Biochemist: The site on Si:ch211-102c2.4, a protein from Cyprinoidei, mixes strands bearing nonpolar side chains with acidic loops. How does a nanobody satisfy both?

The target sequence is: MILITAFVLVILTGHSTSEYLQTLECPYENRNISTTRQRVWCKRDAHDENCCTGLSFQSSVTVLEGGKVDVEDDGKRFKVSVRELPQGDGVYWCGFMTEDKVIVKLAEDYFTERKAVIKTT

The starting nanobody is: QVQLQESGGGLVQAGGSLRLSCAVSGSISSINAVGWYRQAPGKQREFVASISSGGSTNYRDSVKGRFTISRDNAKNTVYLQMNSLKPEDTAVYYCNALEFDEAGRFSIRNYWGQGTQVTVSS

Predicted structure:
């Protein structure tokens, strides 16, 4: 593994299948979660940290936001991979929704459409 | 904003009773439900009971028949009557208020209190 830190990258020779801005892994192993349990992908409100706005879905769903967001669920975690942020930059949660509409947060991260600086220096 | 203040926790012998109170204040007109959650040391927070604005109740199976949730709309206060307490009920109990809308993307807002300790001695 060489110093590939700058290679977010451009894979010039290979098969480049998608250009994600960012990915969030949402582990749930050892939680005994069914395939029908509602997963969530939502944005925390910038002014009200108690508010999250987004989408809920079952494990069979692989695409959200009209193709702007992909989901892969392997039964131990689901992975949210983002091409575009229709709700904009901010903190996003992934997790599960209970029947009582409480979000069980598995992970969070800051997402931005502004790419990390890719330098030629 | 919505604020929640829990009270009524304490130390009680197994088989005893406590009543928890959650006073709800602030902008409360959109609250769909108020509920109770608990968290024991080293455990994840878990659902205990809830009551909707329409009065429907829901309970964790392990507390059904022992715990009763109720609401006093004049005082904007939700109560959890806990009877036949067991050492396994020992936890910090948190009040939760829910605002929820499903038009298009869902919008979920959860407000949490600071918690009240319940300790059940054997």
């Amino acid at each position: 593994m060489i110093l590939i830190t700058a290679f977010v990258l451009v894979i010039l020779t290979g098969h480049s299948t998608s250009e994600y801005l960012q990915t969030l892994e949402c582990p749930y192993e050892n939680r005994n979660i069914s395939t029908t349990r509602q997963r969530v992908w939502c944005k925390r409100d910038a002014h009200d940290e108690n508010c999250c706005t987004g989408l809920s879905f079952q494990s069979s769903v692989t695409v959200l936001e009209g193709g702007k967001v992909d989901v892969e669920d392997d039964g131990k975690r689901f992975k949210v991979s983002v091409r575009e942020l229709p709700q904009g930059d901010g903190v996003y949660w992934c997790g599960f929704m209970t029947e009582d509409k409480v979000i069980v947060k598995l992970a969070e991260d800051y997402f931005t459409e502004r790419k990390a600086v890719i330098k030629t220096t | 904003q919505v604020q929640l203040q829990e009270s009524g926790g304490g130390l009680v012998q197994a088989g005893g009773s406590l009543r928890l109170s959650c006073a709800v204040s602030g902008s409360i007109s959109s609250i769909n439900a108020v509920g109770w959650y608990r968290q024991a040391p080293g455990k994840q927070r878990e659902f205990v009971a809830s009551i909707s604005s329409g009065g429907s109740t829901n309970y964790r199976d392990s507390v059904k028949g022992r715990f009763t949730i109720s609401r006093d709309n004049a005082k904007n206060t939700v109560y959890l009557q806990m009877n036949s307490l067991k050492p396994e009920d020992t936890a910090v109990y948190y009040c939760n208020a829910l605002e929820f809308d499903e038009a298009g993307r869902f919008s979920i807002r959860n407000y949490w209190g600071q918690g009240t300790q319940v300790t059940v001695s054997s």

Structural biologist: It begins by laying CDR3 against those strands. Every structure and every gain, loss or tie here is a computational estimate. Numbering is sequential along each chain, without an antibody scheme.

Biochemist: Is any binding penalty predicted from p.Arg105His?

Structural biologist: Yes, a penalty. Arg105 in CDR3 forms a salt bridge with target Glu65 and rests against target Thr53, Gly54 and Gln87. Histidine is shorter and mostly neutral, and this design has no reliable pose to explain the loss.

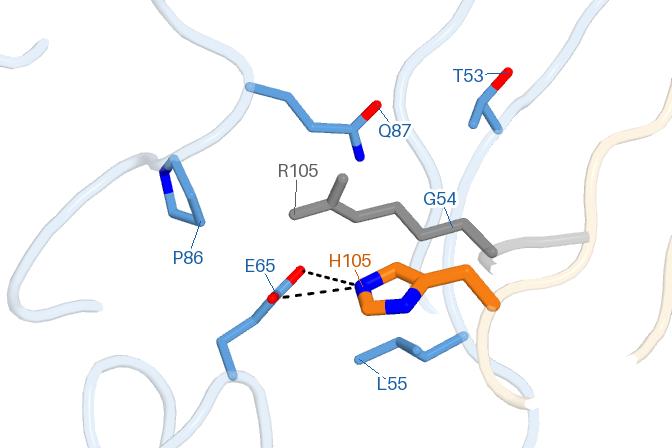
The p.Arg105His mutation near target Thr53, Gly54, Glu65 and Gln87, with the old side chain gray, the new one orange and target residues blue. Each close-up shows one of several predicted models, with close polar atoms joined by dashes; the text goes by what most predictions agree on, which may be fewer bonds.

Biochemist: How does p.Arg105His + p.Ser107Thr + p.Ile108Gln, all in CDR3, affect affinity?

Structural biologist: Predicted affinity increases, and this becomes the parent sequence. His105 hydrogen-bonds to target Glu65, and Thr107 to target Thr53, which serine only grazed. Gln108 keeps isoleucine's backbone bond to target Cys52 and trades packing on target Met97 and Lys101 for a hydrogen bond to that lysine's backbone. The new polar bonds may offset the lost salt bridge, but no single mutation can take the credit.

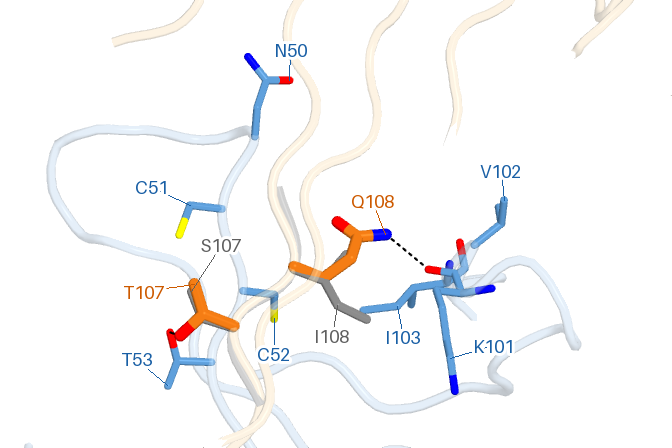
The p.Ser107Thr and p.Ile108Gln mutations beside target Cys52, Thr53, Lys101 and Ile103.

Biochemist: Would p.Ser52Arg make the binder better?

Structural biologist: Probably not; it looks far worse. Ser52 in CDR2 has no stable contact to lose. Acidic target Glu99 and Asp100 lie nearby, yet the arginine design cannot be placed with confidence, so the cause is unclear.

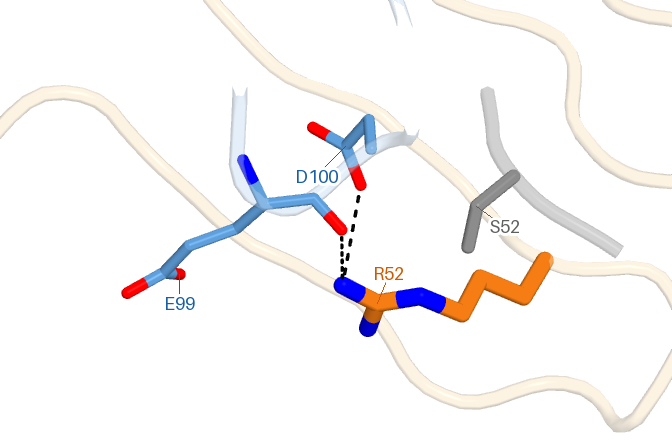
The p.Ser52Arg mutation near target Glu99 and Asp100.

Biochemist: Is p.Phe106Leu expected to enhance or reduce affinity?

Structural biologist: It is expected to reduce it sharply. Phe106 in CDR3 nestles among target Val40, Cys42, Gly54, Leu55, Ser56, Met97 and Ile103, with a backbone hydrogen bond to that glycine. Leucine gives no dependable pose; though hydrophobic, it may be too small to replace the ring.

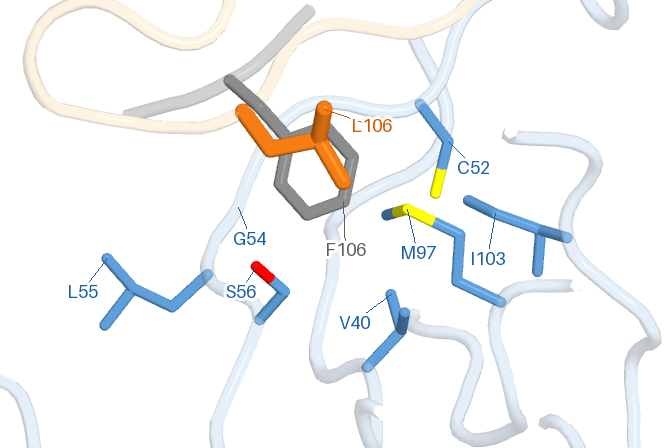
The p.Phe106Leu mutation among target Val40, Leu55, Met97 and Ile103.

Biochemist: Any binding penalty from p.Phe106Gln + p.Gln108Tyr + p.Asn110His?

Structural biologist: Yes, a large predicted penalty. This removes the ring, replaces the amide that bonds to target Lys101, and alters the CDR3 residue whose backbone pairs with target Asn50. No convincing complex emerges, and the three effects cannot be separated.

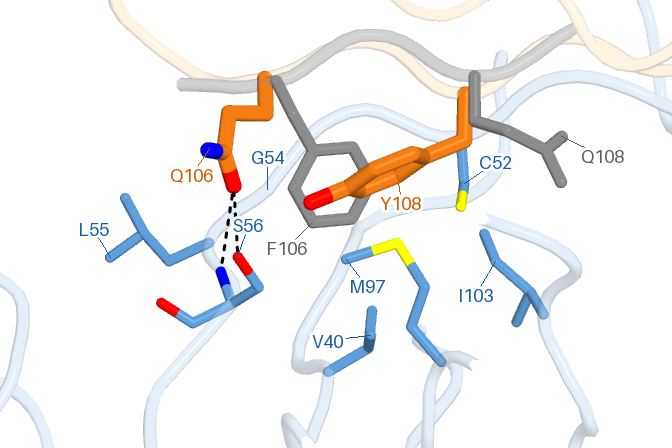
The p.Phe106Gln and p.Gln108Tyr mutations near target Val40, Cys52, Met97 and Ile103.

Biochemist: What does p.Leu98Ile do to affinity?

Structural biologist: Modelled affinity increases, making this the parent sequence. Either side chain, at the base of CDR3, lies against target Lys101 and Val102. Elsewhere, binder Ala33 and Ser50 gain contacts with target Asp100, and binder Phe106 with target Thr53. Isoleucine's branching near the backbone may subtly reseat the nanobody.

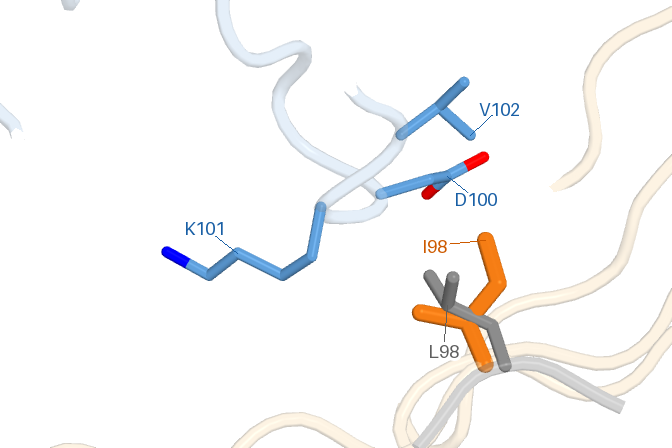
The p.Leu98Ile mutation beside target Asp100, Lys101 and Val102.

Biochemist: Would p.Asn58Lys improve the binder?

Structural biologist: Probably not; it looks unchanged, so the parent sequence stays. Asn58 in CDR2 hydrogen-bonds to target Asp100, and lysine makes a salt bridge instead. The cost of desolvating the charges may cancel any gain.

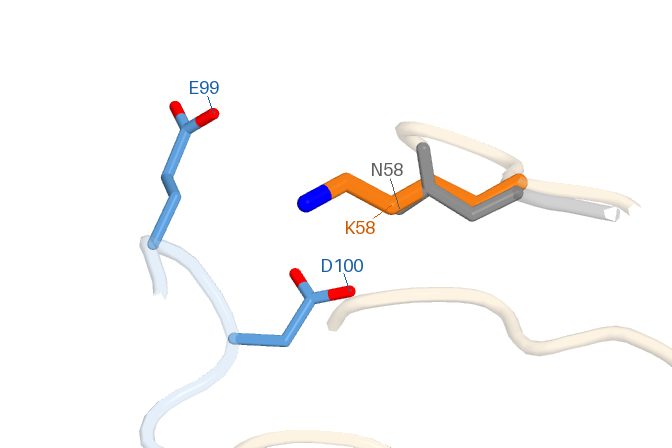
The p.Asn58Lys mutation near target Glu99 and Asp100.

Biochemist: Should p.Asn58Asp be affinity-enhancing or affinity-reducing?

Structural biologist: It is expected to be reducing. The bond to target Asp100 disappears, and no lasting contact replaces it. Aspartate lacks asparagine's side-chain donor and presumably repels the other carboxylate.

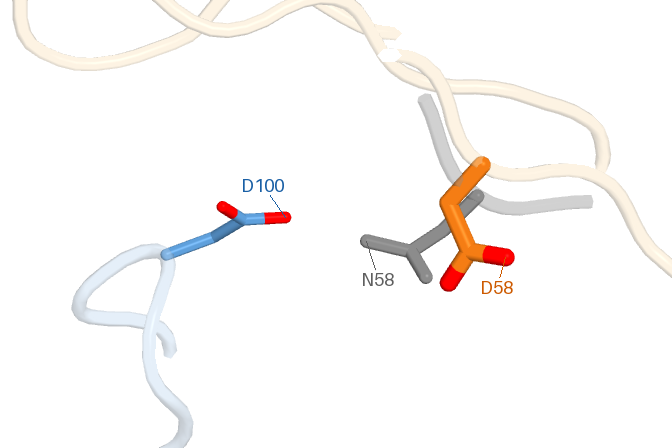
The p.Asn58Asp mutation near target Asp100.

Biochemist: Does p.Phe106Gln alone carry a binding penalty?

Structural biologist: Yes, a heavy one is predicted, and the pose becomes uncertain. A polar amide seems a poor substitute for a ring lying against target Val40, Met97 and Ile103.

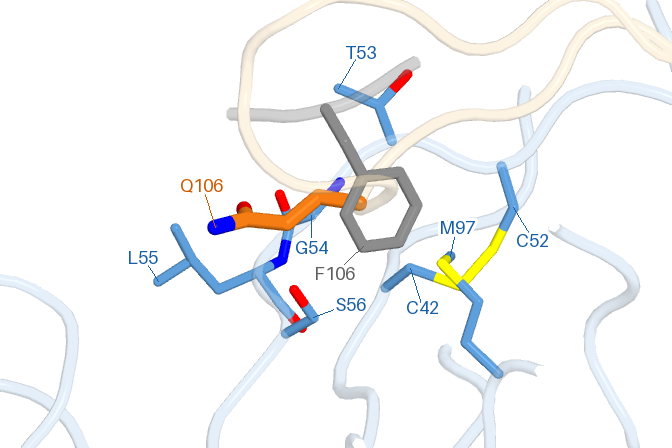
The p.Phe106Gln mutation, laid onto the earlier design's pose, near target Cys42, Gly54, Leu55 and Met97.

Biochemist: What is the effect of p.Phe100Tyr + p.Asn110Lys on affinity?

Structural biologist: Computed affinity decreases greatly. In CDR3, Tyr100 keeps phenylalanine's contacts with target Met97 and Lys101, and Lys110 keeps the backbone bond and packing with target Asn50. Binder Phe106 loses touch with target Thr53, but that also happens with the neutral p.Asn58Lys. The contacts leave this drop unexplained.

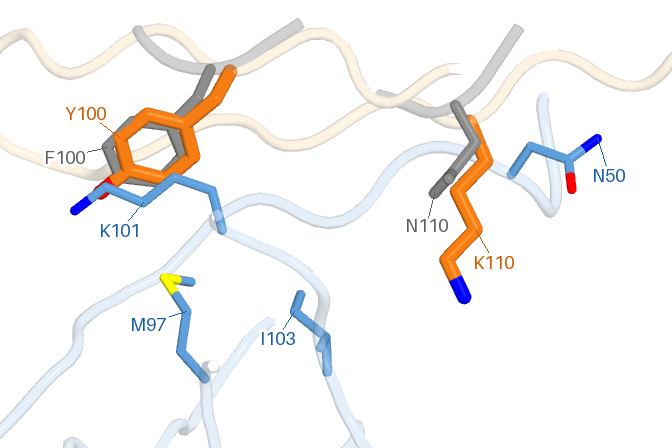
The p.Phe100Tyr and p.Asn110Lys mutations beside target Asn50, Met97 and Lys101.

Biochemist: Would p.Phe106Arg give a better binder?

Structural biologist: Probably not; it looks much worse, with no trustworthy pose. Arginine is large, but it would bring a charge into the ring's largely nonpolar surroundings, so size alone appears insufficient.

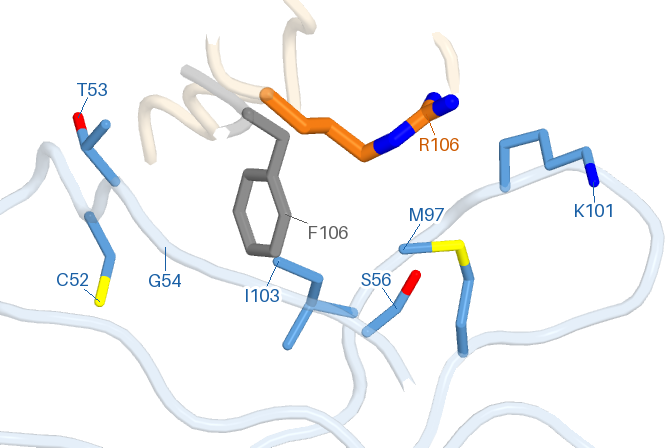
The p.Phe106Arg mutation near target Gly54, Ser56, Met97 and Ile103.

Biochemist: Is p.Asn58Tyr expected to raise or lower affinity?

Structural biologist: It is expected to lower it steeply. Tyrosine retains a hydrogen bond to target Asp100 and also leans on it. However, binder Ala33 loses that aspartate, while binder Asn32 and Ile98 lose target Lys101. The bulky ring may push these neighbors away.

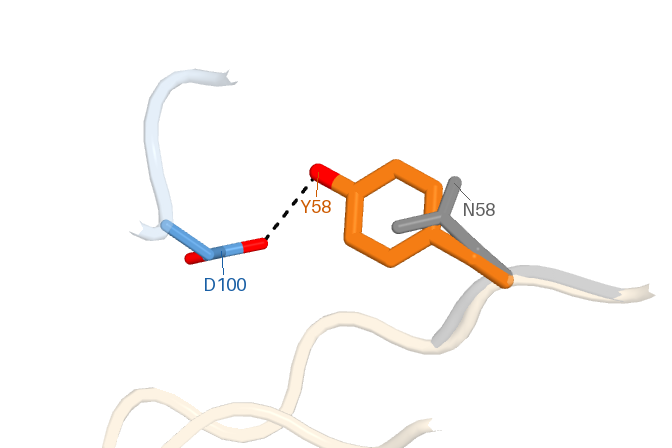
The p.Asn58Tyr mutation near target Asp100, with the old binder laid onto the new pose.

Biochemist: Any penalty from p.Asn58Ser + p.Phe106Val?

Structural biologist: Yes, a severe one in the prediction, which settles on no clear pose. Serine may fall short of target Asp100, and valine covers much less surface than phenylalanine. Earlier substitutions make the missing ring the likelier cause, though neither mutation is isolated.

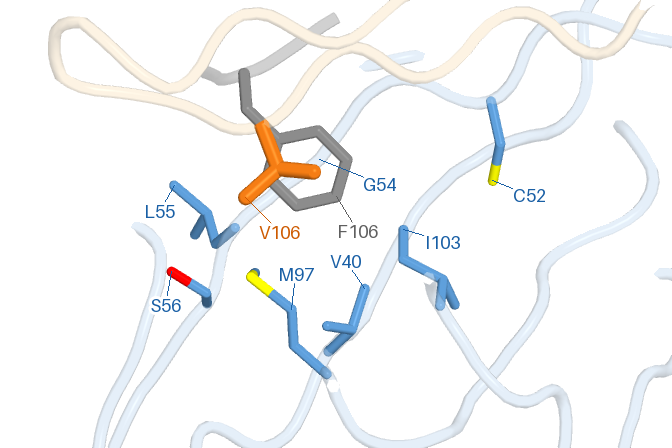
The p.Phe106Val mutation among target Val40, Leu55, Met97 and Ile103.

Biochemist: How does affinity respond to p.Ser52Arg + p.Gly104Arg?

Structural biologist: Predicted affinity increases, and this is the new parent sequence. Where serine only brushed target Asp100, Arg52 forms salt bridges with both it and target Glu99, while binder Asn58 gives up its hydrogen bond. Arg104 in CDR3 skims target Gly54 and Leu55, adding little contact over glycine. The bridges look helpful, but p.Ser52Arg fared badly before Ile98 and Arg104 were present, so any benefit seems to depend on context.

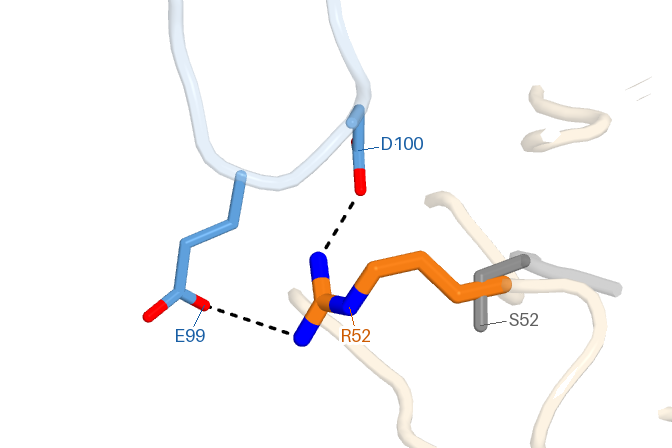
The p.Ser52Arg mutation beside target Glu99 and Asp100.

Biochemist: Would p.Ile28Val make the binder better?

Structural biologist: Probably not; it looks the same, and is not kept. Neither side chain at this CDR1 position engages the target, so losing a methyl group plausibly matters little.

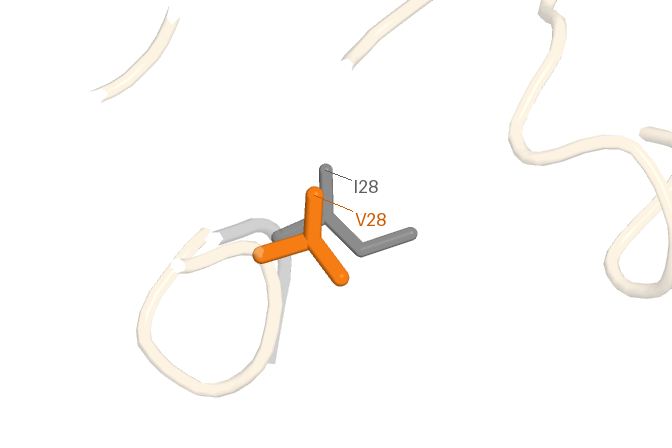
The p.Ile28Val mutation, with no target residue close enough to be drawn.

Biochemist: Is p.Arg52Phe expected to be enhancing or reducing?

Structural biologist: It is expected to be strongly reducing. Phenylalanine touches target Asp100 and Val102 but forfeits both salt bridges, and binder Ala33 loses its contact with that aspartate. Nonpolar packing apparently cannot replace charge pairing on this acidic loop.

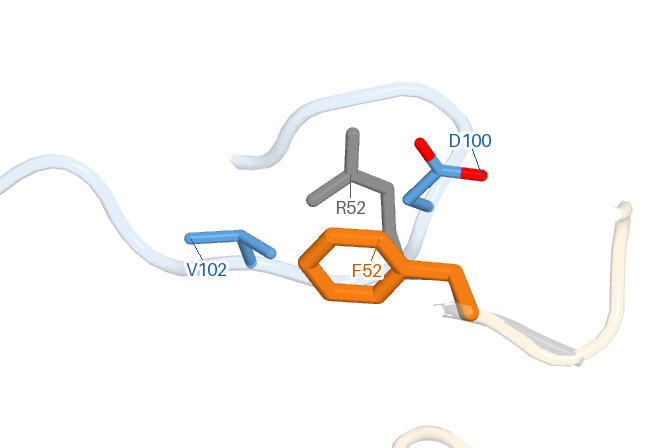
The p.Arg52Phe mutation near target Asp100 and Val102, with the old binder laid onto the new pose.

Biochemist: Which design comes out best?

Structural biologist: The one carrying p.Ser52Arg + p.Leu98Ile + p.Gly104Arg + p.Arg105His + p.Ser107Thr + p.Ile108Gln. It is predicted to bind far better than the starting nanobody, with a confidently modelled interface.

Its sequence is: QVQLQESGGGLVQAGGSLRLSCAVSGSISSINAVGWYRQAPGKQREFVASIRSGGSTNYRDSVKGRFTISRDNAKNTVYLQMNSLKPEDTAVYYCNAIEFDEARHFTQRNYWGQGTQVTVSS

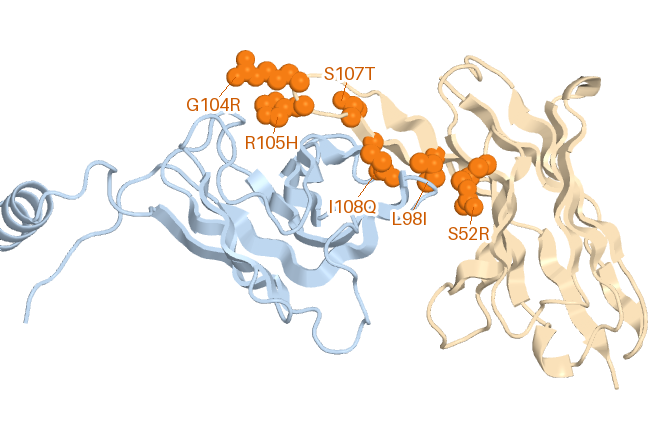
The whole final complex, target pale blue and binder pale orange, with side chains that differ from the start as orange spheres.

Biochemist: What does this target want from a binder?

Structural biologist: The predictions favor a CDR3 whose backbone, at positions 106, 108 and 110, hydrogen-bonds to target Gly54, Cys52 and Asn50. Binder Phe106 anchors it against target Val40, Met97 and Ile103, and every design replacing that ring fares far worse. Binder Ile98 and Phe100 supply nonpolar packing around target Lys101, while binder Arg109 pairs with target Asp48. His105, Thr107 and Gln108 are favored as a polar set in the binder, and Arg52, in the company of Ile98 and Arg104, suits target Glu99 and Asp100.

The predictions disfavor smaller, polar or charged replacements at binder position 106, an acid or bulky ring at 58, phenylalanine at 52, and Tyr100 together with Lys110. They also caution against separating mutations that succeed together, since binder His105 and Arg52 each look harmful when first introduced alone.